Interviewer: A loop lysine on our target, phosphoserine phosphatase from Streptococcus, meets the starting minibinder through its backbone, its nonpolar surface and its charge.

The target sequence is: MIKGLLVMDVDSTLIMEEAIDLLAIEAGVGKQVAALTDAAMRGELDFEEALKKRVALLKGLPVTILTDILSSIHFTPGAYELIKECHKRQMKVGLVSGGFHETIDILAKQLQVDYVKANRLGVKGGFLTGEVEGEIVTKEVKKIKLKEWASENHLDLSQTIAMGDGANDLPMIKSAGVGIAFCAKPIVREEAAYQINEKNLLKVFDIIDANEN

The 64-residue binder starts as: MSELEERLRDFFERYFRAGPGEGRNKYREERIALFDEVIDDPEQFALFERLGFAYQKKFAEEFR

Structure prediction before any mutation:
């Protein structure tokens, strides 16, 4: 019997890094990616447009670049123990990410994470097409996946925990029974009911345990 | 050897020799143009794929 669901962001939450930044460096397009990110932050590009333009810079690269960055990724302290303890408590764990399945699925398998929703890159013959395939992971998609995974496990939203660091996690965080800002931006800390302000994922259980009767 | 094959071999040699990171950025536009040239022709794309994999493997062994 599944008793709970934890859904969390990947970049700067499950892992210490931003995977897109590592990918840009590895691909040699860091300056171009930074310029597009800056334009999006200034409101000159919307979120989906910025994503598509950054991905277009990757056209023609071998898909193996997405695994090459794995050596530069470090799990946030407590990541392995977090998943093990969740499973011991009969809880499922899901990841929602603006990053890419091609990298994140490997990390998820290493930690035995139960569910993953991320962006997917177009691939032809082992090379990136420069396209984003399928549904783009927006803040609304993150909230929807929380609800869908909860429903799949016959859970009410009050039995869910959501955790992330960015404004794009807020709809998901606010929908969960326990919403946690994890080493988060000020706006996220102000809007979430709970916060963890150190790089230690096991602190989630301090919050969970305090909310049990 | 076809003219396309010669161009692809020359490109992949220069591209993968540069190693990962900033060195490859100067070849980005050429990479995209070659990919766009071959993507819709199955025989040309198969050649691109075969050579790309071969050169990637070649230089991965040299950079170990």
């Amino acid at each position: 019997m599944i008793k709970g669901l934890l859904v969390m962001d990947v970049d700067s939450t499950l892992i210490m890094e931003e995977a897109i930044d590592l990918l840009a460096i590895e691909a040699g397009v860091g300056k171009q990616v930074a310029a597009l990110t800056d334009a999006a932050m200034r409101g000159e590009l919307d979120f989906e447009e910025a994503l598509k333009k950054r991905v277009a810079l990757l056209k023609g690269l071998p898909v193996t670049i997405l695994t090459d960055i794995l050596s530069s990724i470090h799990f946030t302290p407590g990541a392995y123990e977090l998943i093990k303890e969740c499973h011991k408590r009969q809880m499922k764990v899901g990841l929602v990410s603006g990053g890419f399945h091609e990298t994140i699925d490997i990390l998820a398998k290493q930690l035995q994470v139960d569910y993953v929703k991320a962006n997917r890159l177009g691939v032809k013959g082992g090379f990136l097409t420069g396209e984003v395939e399928g549904e783009i992971v927006t803040k609304e998609v993150k909230k929807i996946k929380l609800k869908e995974w909860a429903s799949e496990n016959h859970l009410d939203l009050s039995q869910t925990i959501a955790m992330g660091d960015g404004a794009n996690d807020l709809p998901m965080i606010k929908s969960a029974g326990v919403g946690i800002a994890f080493c988060a931006k000020p706006i996220v800390r102000e809007e979430a009911a709970y916060q963890i302000n150190e790089k230690n994922l096991l602190k989630v259980f301090d919050i969970i345990d305090a909310n049990e009767n | 050897m076809s003219e396309l094959e010669e161009r692809l071999r020359d490109f992949f040699e220069r591209y993968f020799r540069a190693g990962p990171g900033e060195g490859r950025n100067k070849y980005r536009e050429e990479r995209i143009a070659l990919f766009d040239e071959v993507i819709d022709d199955p025989e040309q794309f198969a050649l691109f794929e075969r050579l790309g994999f071969a050169y990637q493997k070649k230089f991965a062994e040299e950079f170990r």

How should we read the results?

Designer: All the structures and binding outcomes here come from computation, and none from measurement. That lysine, target K59, faces the second of the binder's three helices. Each variant is compared with the template, meaning the best design so far.

Interviewer: Take F45A. In helix 3, binder F45 rests against target K124 and G125.

Designer: It ranks lower, and the starting design remains the template. No reliable bound arrangement emerges. Alanine is probably too small to cover the stretch of loop that the ring covers.

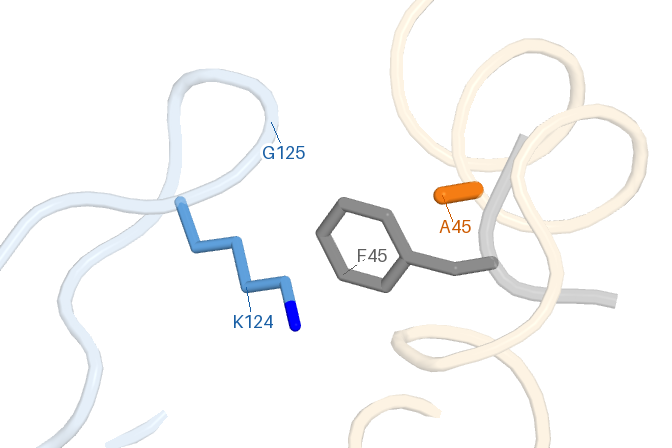
F45A beside target K124 and G125, with the old side chain gray, the new one orange and target residues blue. Throughout, dashed lines are the polar contacts of just the one model drawn; the description keeps to bonds found in a majority of the models.

Interviewer: What about I32Y? Binder I32, in helix 2, leans on target K59.

Designer: That ranks higher and becomes the template. Tyrosine keeps the contact, adds packing against target L57 and hydrogen bonds to its backbone. Elsewhere, binder G21 gains a backbone hydrogen bond with target I25, while binder R28 leaves target L57. A ring with a polar tip seems to suit this mix of nonpolar surface and exposed backbone.

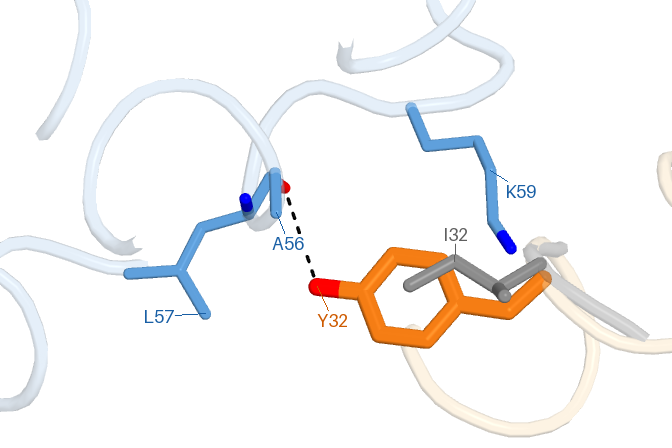
I32Y with target A56, L57 and K59.

Interviewer: Binder Q56, in helix 3, touches target P62 and hydrogen bonds to target T64. How does Q56Y fare?

Designer: It ranks lower and is dropped. Its placement is uncertain, so I can only suggest that, in this template, the ring fails to make up for glutamine's hydrogen bond.

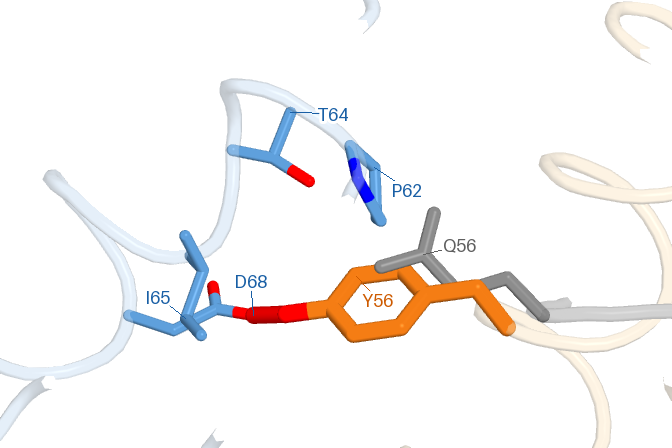
Q56Y with target P62, T64, I65 and D68.

Interviewer: And F48N? Binder F48 lies against target F127 from helix 3.

Designer: This variant ranks far lower, so F48 stays. There is no dependable complex to inspect, but a small polar amide is likely a poor partner for the target's aromatic ring.

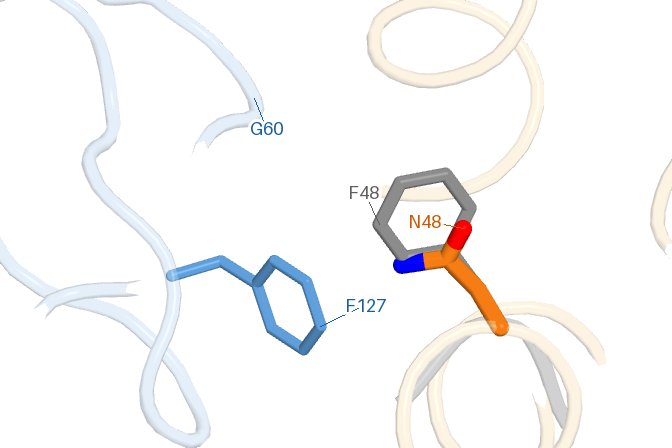
F48N with target G60 and F127.

Interviewer: F45Q returns to the binder ring beside target K124 and G125.

Designer: It ranks below the template, with no trustworthy placement, and is set aside. Since neither alanine nor the longer, polar glutamine substitutes, the position seems to favor a broad hydrophobic face.

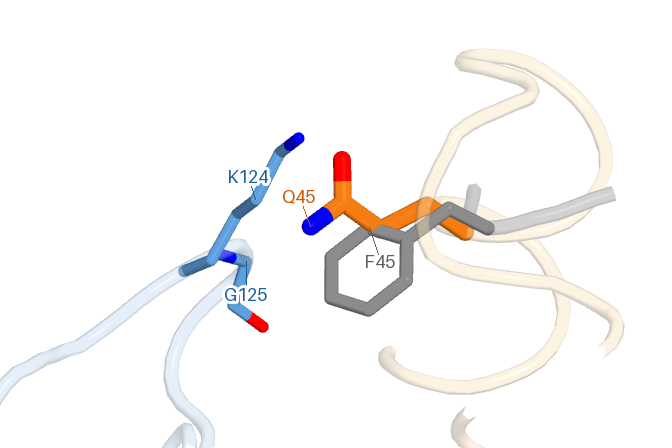
F45Q with target K124 and G125.

Interviewer: What happens with G21E? This binder loop glycine shares a backbone hydrogen bond with target I25.

Designer: The ranking is lower, and glycine stays. The new contacts are unresolved. Glycine permits backbone shapes that other residues resist, so glutamate may distort the loop or crowd its approach.

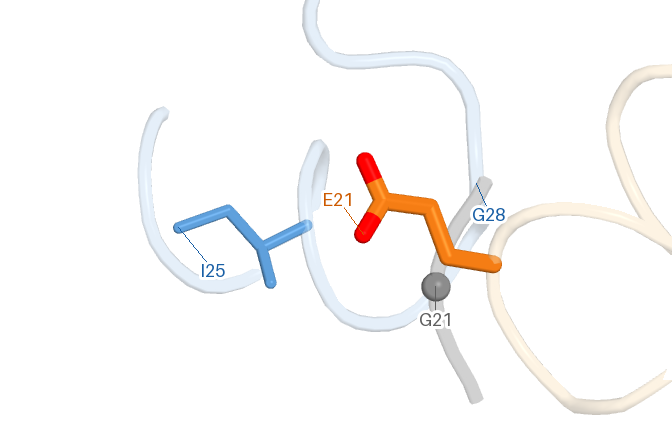
G21E with target I25 and G28.

Interviewer: Consider N25E+Q56Y. Binder N25, in helix 2, touches target G28, while binder Q56 meets target P62 and T64.

Designer: The pair ranks lower and isn't kept. It yields no convincing bound structure. Q56Y alone also ranks lower on this template, so the effect of N25E is unclear.

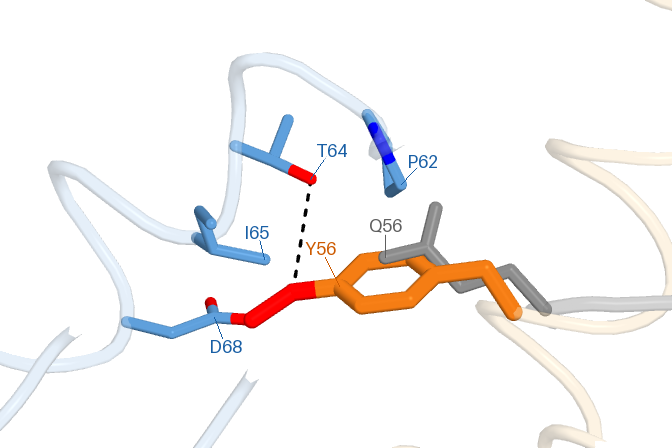
Q56Y, from N25E+Q56Y, with target P62, T64, I65 and D68.

Interviewer: How about R28V, in helix 2? In the template, binder R28 touches target Q32.

Designer: It ranks higher and is carried forward. Valine settles against target V29, and binder N25 gains a hydrogen bond to the backbone of target G28. A compact nonpolar side chain may let the helix sit more snugly than the long arginine does.

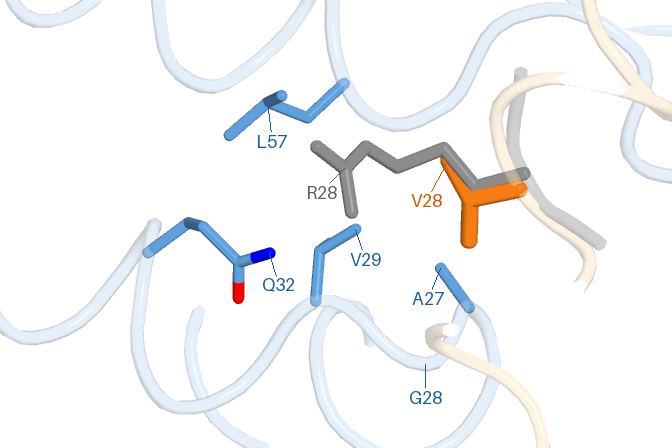
R28V with target A27, G28, V29, Q32 and L57.

Interviewer: Y32F+F35L changes two rings in helix 2. Binder Y32 contacts target L57 and K59, hydrogen bonding to the former's backbone, and binder F35 covers target K59, G60 and T129.

Designer: Together they rank far lower, and both are discarded. The binder can't be placed reliably. One mutation removes a hydrogen bonding hydroxyl and the other a broad ring, so either or both could be responsible.

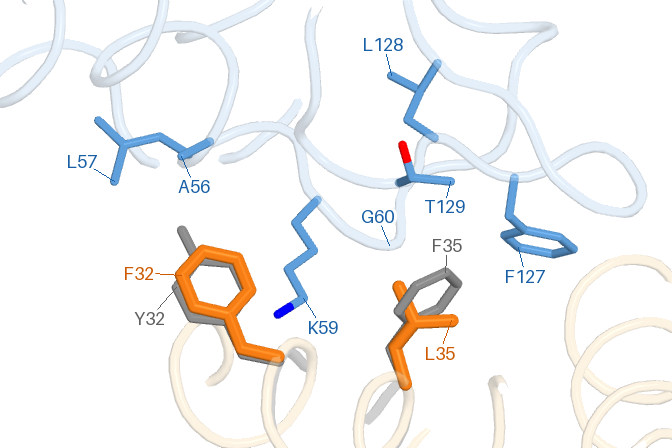
Y32F+F35L with target residues including L57, K59, G60 and T129.

Interviewer: What does D40N do? Binder D40 sits in a loop without a lasting target contact.

Designer: The rank is about level, and the template is unchanged. Asparagine finds no regular partner either, suggesting that this charge matters little to the interface.

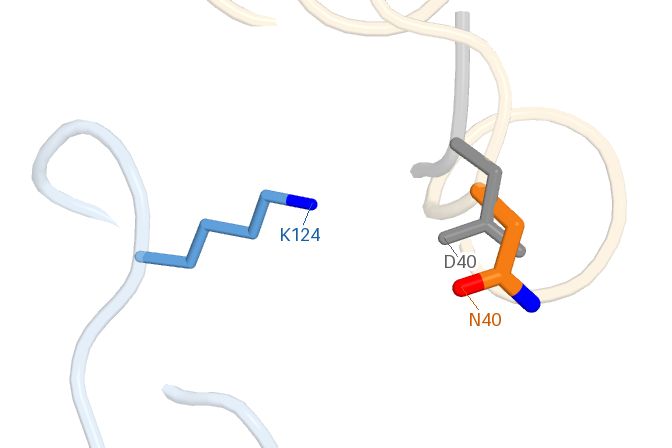
D40N with target K124.

Interviewer: Next door is I39V. Binder I39, in helix 2, packs against target K124 and makes a backbone hydrogen bond to it.

Designer: Valine ranks higher and joins the template. Both interactions persist, so the contacts don't explain the gain. Perhaps the shorter branched side chain fits more easily.

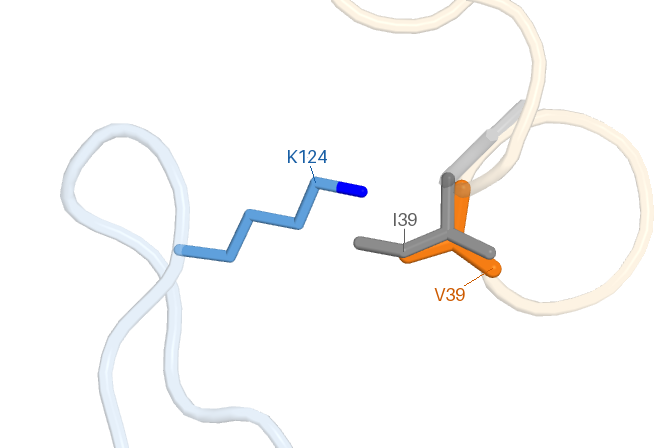
I39V with target K124.

Interviewer: Now F48W+Q56Y. Binder F48 touches target F127, and binder Q56 still meets target P62 and T64.

Designer: This pair ranks higher, and both are kept. Binder W48 spans target G60 and F127, while binder Y56 lies against target P62 and I65 and hydrogen bonds to target D68. Binder P20 also picks up target I25, and binder F53 loses target P62.

The larger rings plausibly cover more surface. Yet Q56Y alone ranks lower on an earlier template, so its value may depend on W48 or on the intervening R28V and I39V, or tryptophan may simply outweigh a cost. Neither mutation can take sole credit.

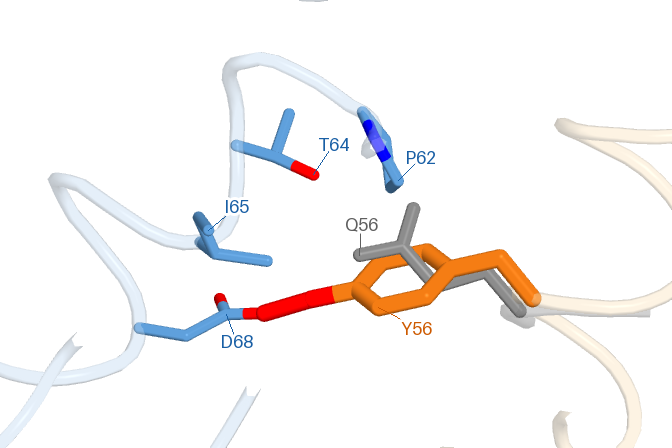
Q56Y, from F48W+Q56Y, with target P62, T64, I65 and D68.

Interviewer: And K26P+E62L? Neither binder K26, in helix 2, nor binder E62, in helix 3, consistently touches the target.

Designer: That combination ranks lower and is left behind. The new residues don't engage the target either, but nearby contacts shift. Binder G21 and R24 lose hydrogen bonds to the backbone of target I25 and E26, and binder E22 loses its salt bridge to target K31. Binder G23 and N25 gain backbone bonds with target G30 and G28. Proline, which lacks a backbone amide hydrogen, may reshape the start of helix 2.

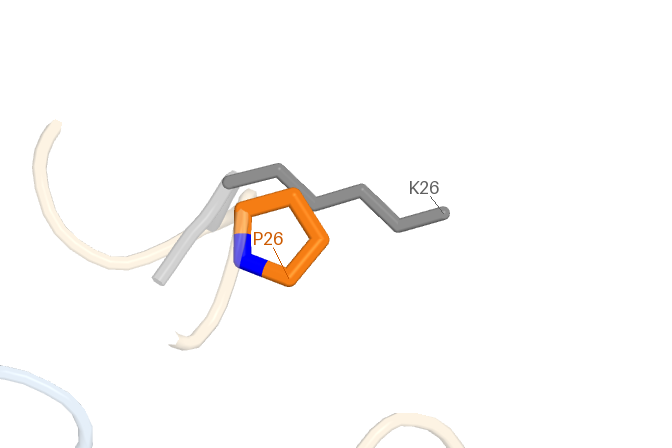
K26P, from K26P+E62L, with no target residue close enough to draw.

Interviewer: F59Y+E62L+F63H alters three helix 3 positions, none in sustained contact with the target.

Designer: It ranks higher, and all three enter the template. The replacements also lack stable target contacts, so the interface offers no explanation. An effect on the helix itself is possible, but no single mutation can be credited.

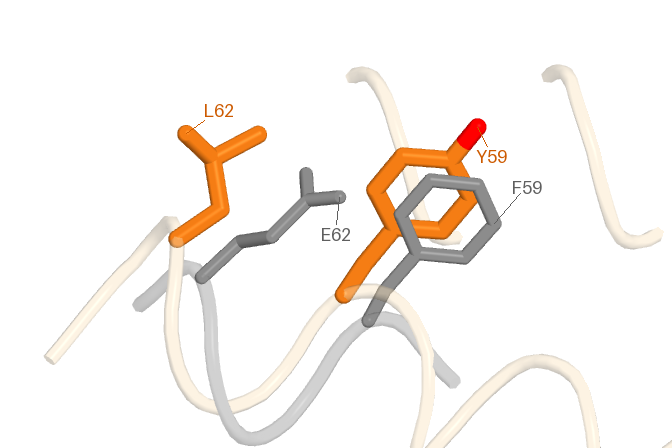
F59Y and E62L, from F59Y+E62L+F63H, with no target residue near enough to show.

Interviewer: What of E6R? Binder E6, in helix 1, has no regular target partner.

Designer: It ranks about the same and isn't adopted. Arginine finds no partner either. Packing drops out between binder F16 and target L61, and between binder Y56 and target D68, apparently at little cost.

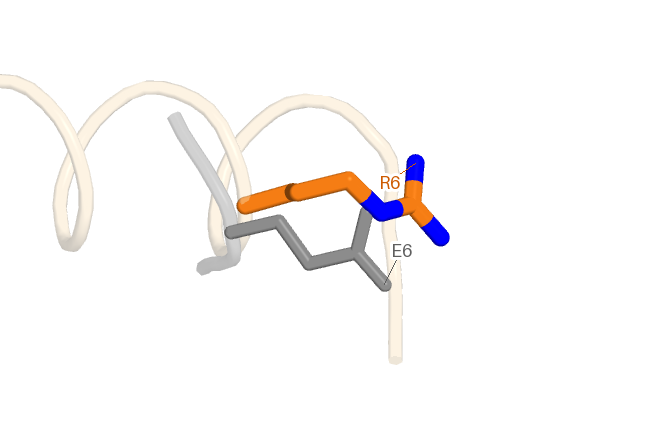
E6R, with no target residue within drawing range.

Interviewer: G23A sits early in helix 2, where binder G23 makes no persistent target contact.

Designer: The ranking is essentially unchanged, so the template stands. Alanine doesn't engage the target. Binder R31 gains packing against target G60, while binder E22 loses its salt bridge to target K31. Those shifts may offset each other or both be minor.

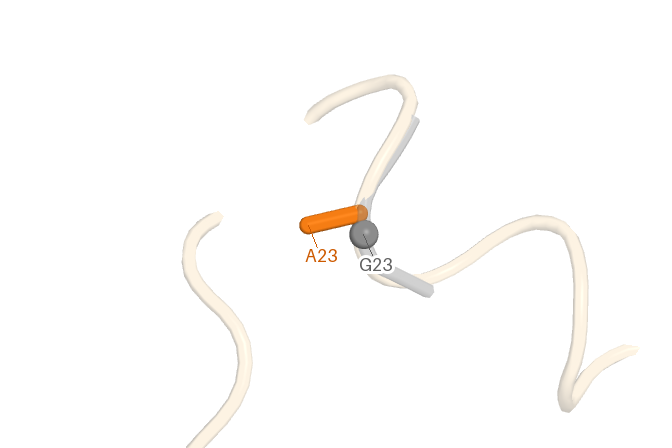
G23A, with no target residue close enough to appear.

Interviewer: What about K26P alone? Binder K26 still has no consistent target contact.

Designer: It ranks lower, and lysine stays. Proline makes no lasting contact, but binder G23 and N25 again gain backbone bonds with target G30 and G28. Meanwhile, binder F16, G21 and E22 lose their respective interactions with target L61, I25 and K31. With proline isolated, a change in backbone shape becomes the likelier explanation.

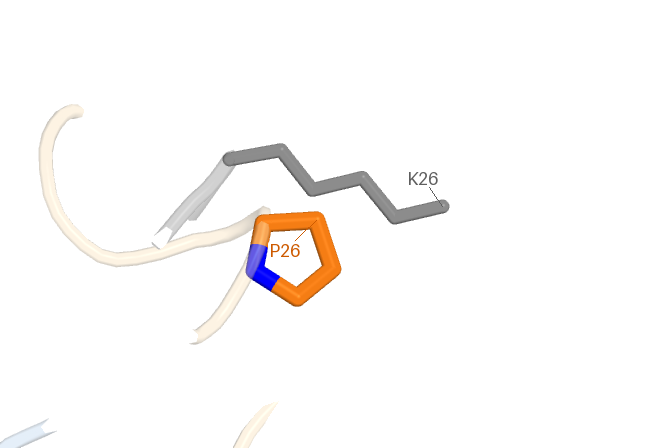
K26P, with no target residue near enough to draw.

Interviewer: And R24I? Binder R24, in helix 2, forms a salt bridge with target E26 and hydrogen bonds to its backbone.

Designer: Isoleucine ranks far lower and is rejected. It packs against target A27 and G28 instead. Binder Y15 loses its hydrogen bond to the backbone of target A27, binder P20 leaves target I25, binder F16 moves from target L61 to P62, and binder R31 gains target G60. The new packing apparently can't replace arginine's polar hold on target E26.

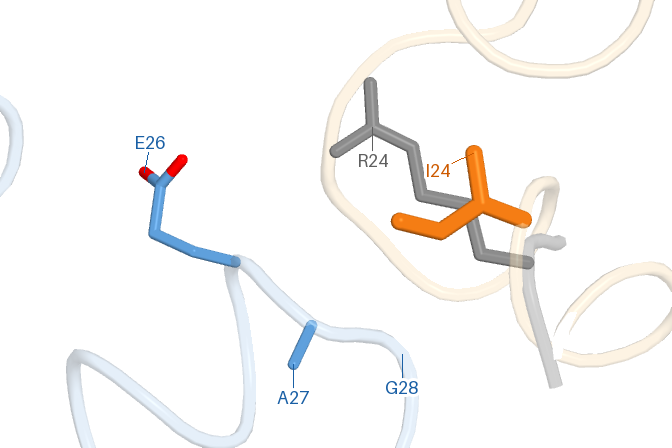
R24I with target E26, A27 and G28.

Interviewer: Which design is best overall?

Designer: The one carrying R28V+I32Y+I39V+F48W+Q56Y+F59Y+E62L+F63H. It ranks far higher than the start, and its interface is predicted with confidence.

Its sequence is: MSELEERLRDFFERYFRAGPGEGRNKYVEERYALFDEVVDDPEQFALWERLGFAYYKKYAELHR

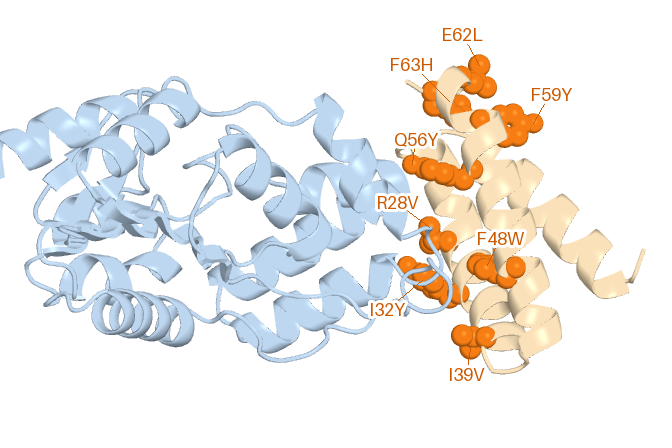
The whole final complex, with the target pale blue, the binder pale orange and side chains that differ from the start as orange spheres.

Interviewer: So what does this target want from a binder?

Designer: The predictions favor aromatic side chains laid over its loops, supported by hydrogen bonds to exposed backbone. Around target K59, that means a hydroxyl-bearing ring at binder position 32, alongside binder F35. Binder D36 supplies a salt bridge to that lysine, and binder R31 bonds to the backbone of target A27, L57 and K59, though neither binder residue is varied here.

Along target K124 to F127, they favor phenylalanine at binder position 45 and a large aromatic at 48. Binder Y56, reaching target I65 and D68, is favored only in the later design with W48. Compact valines suit binder positions 28 and 39. Near target I25 and E26, the preference is for glycine at binder position 21 and arginine at 24.

For predicted binding, avoid small or polar replacements at binder positions 45 and 48, trimming 32 and 35 together, glutamate at 21 and isoleucine at 24. Avoid proline at binder position 26 too, since it appears to disturb the interface without being part of it.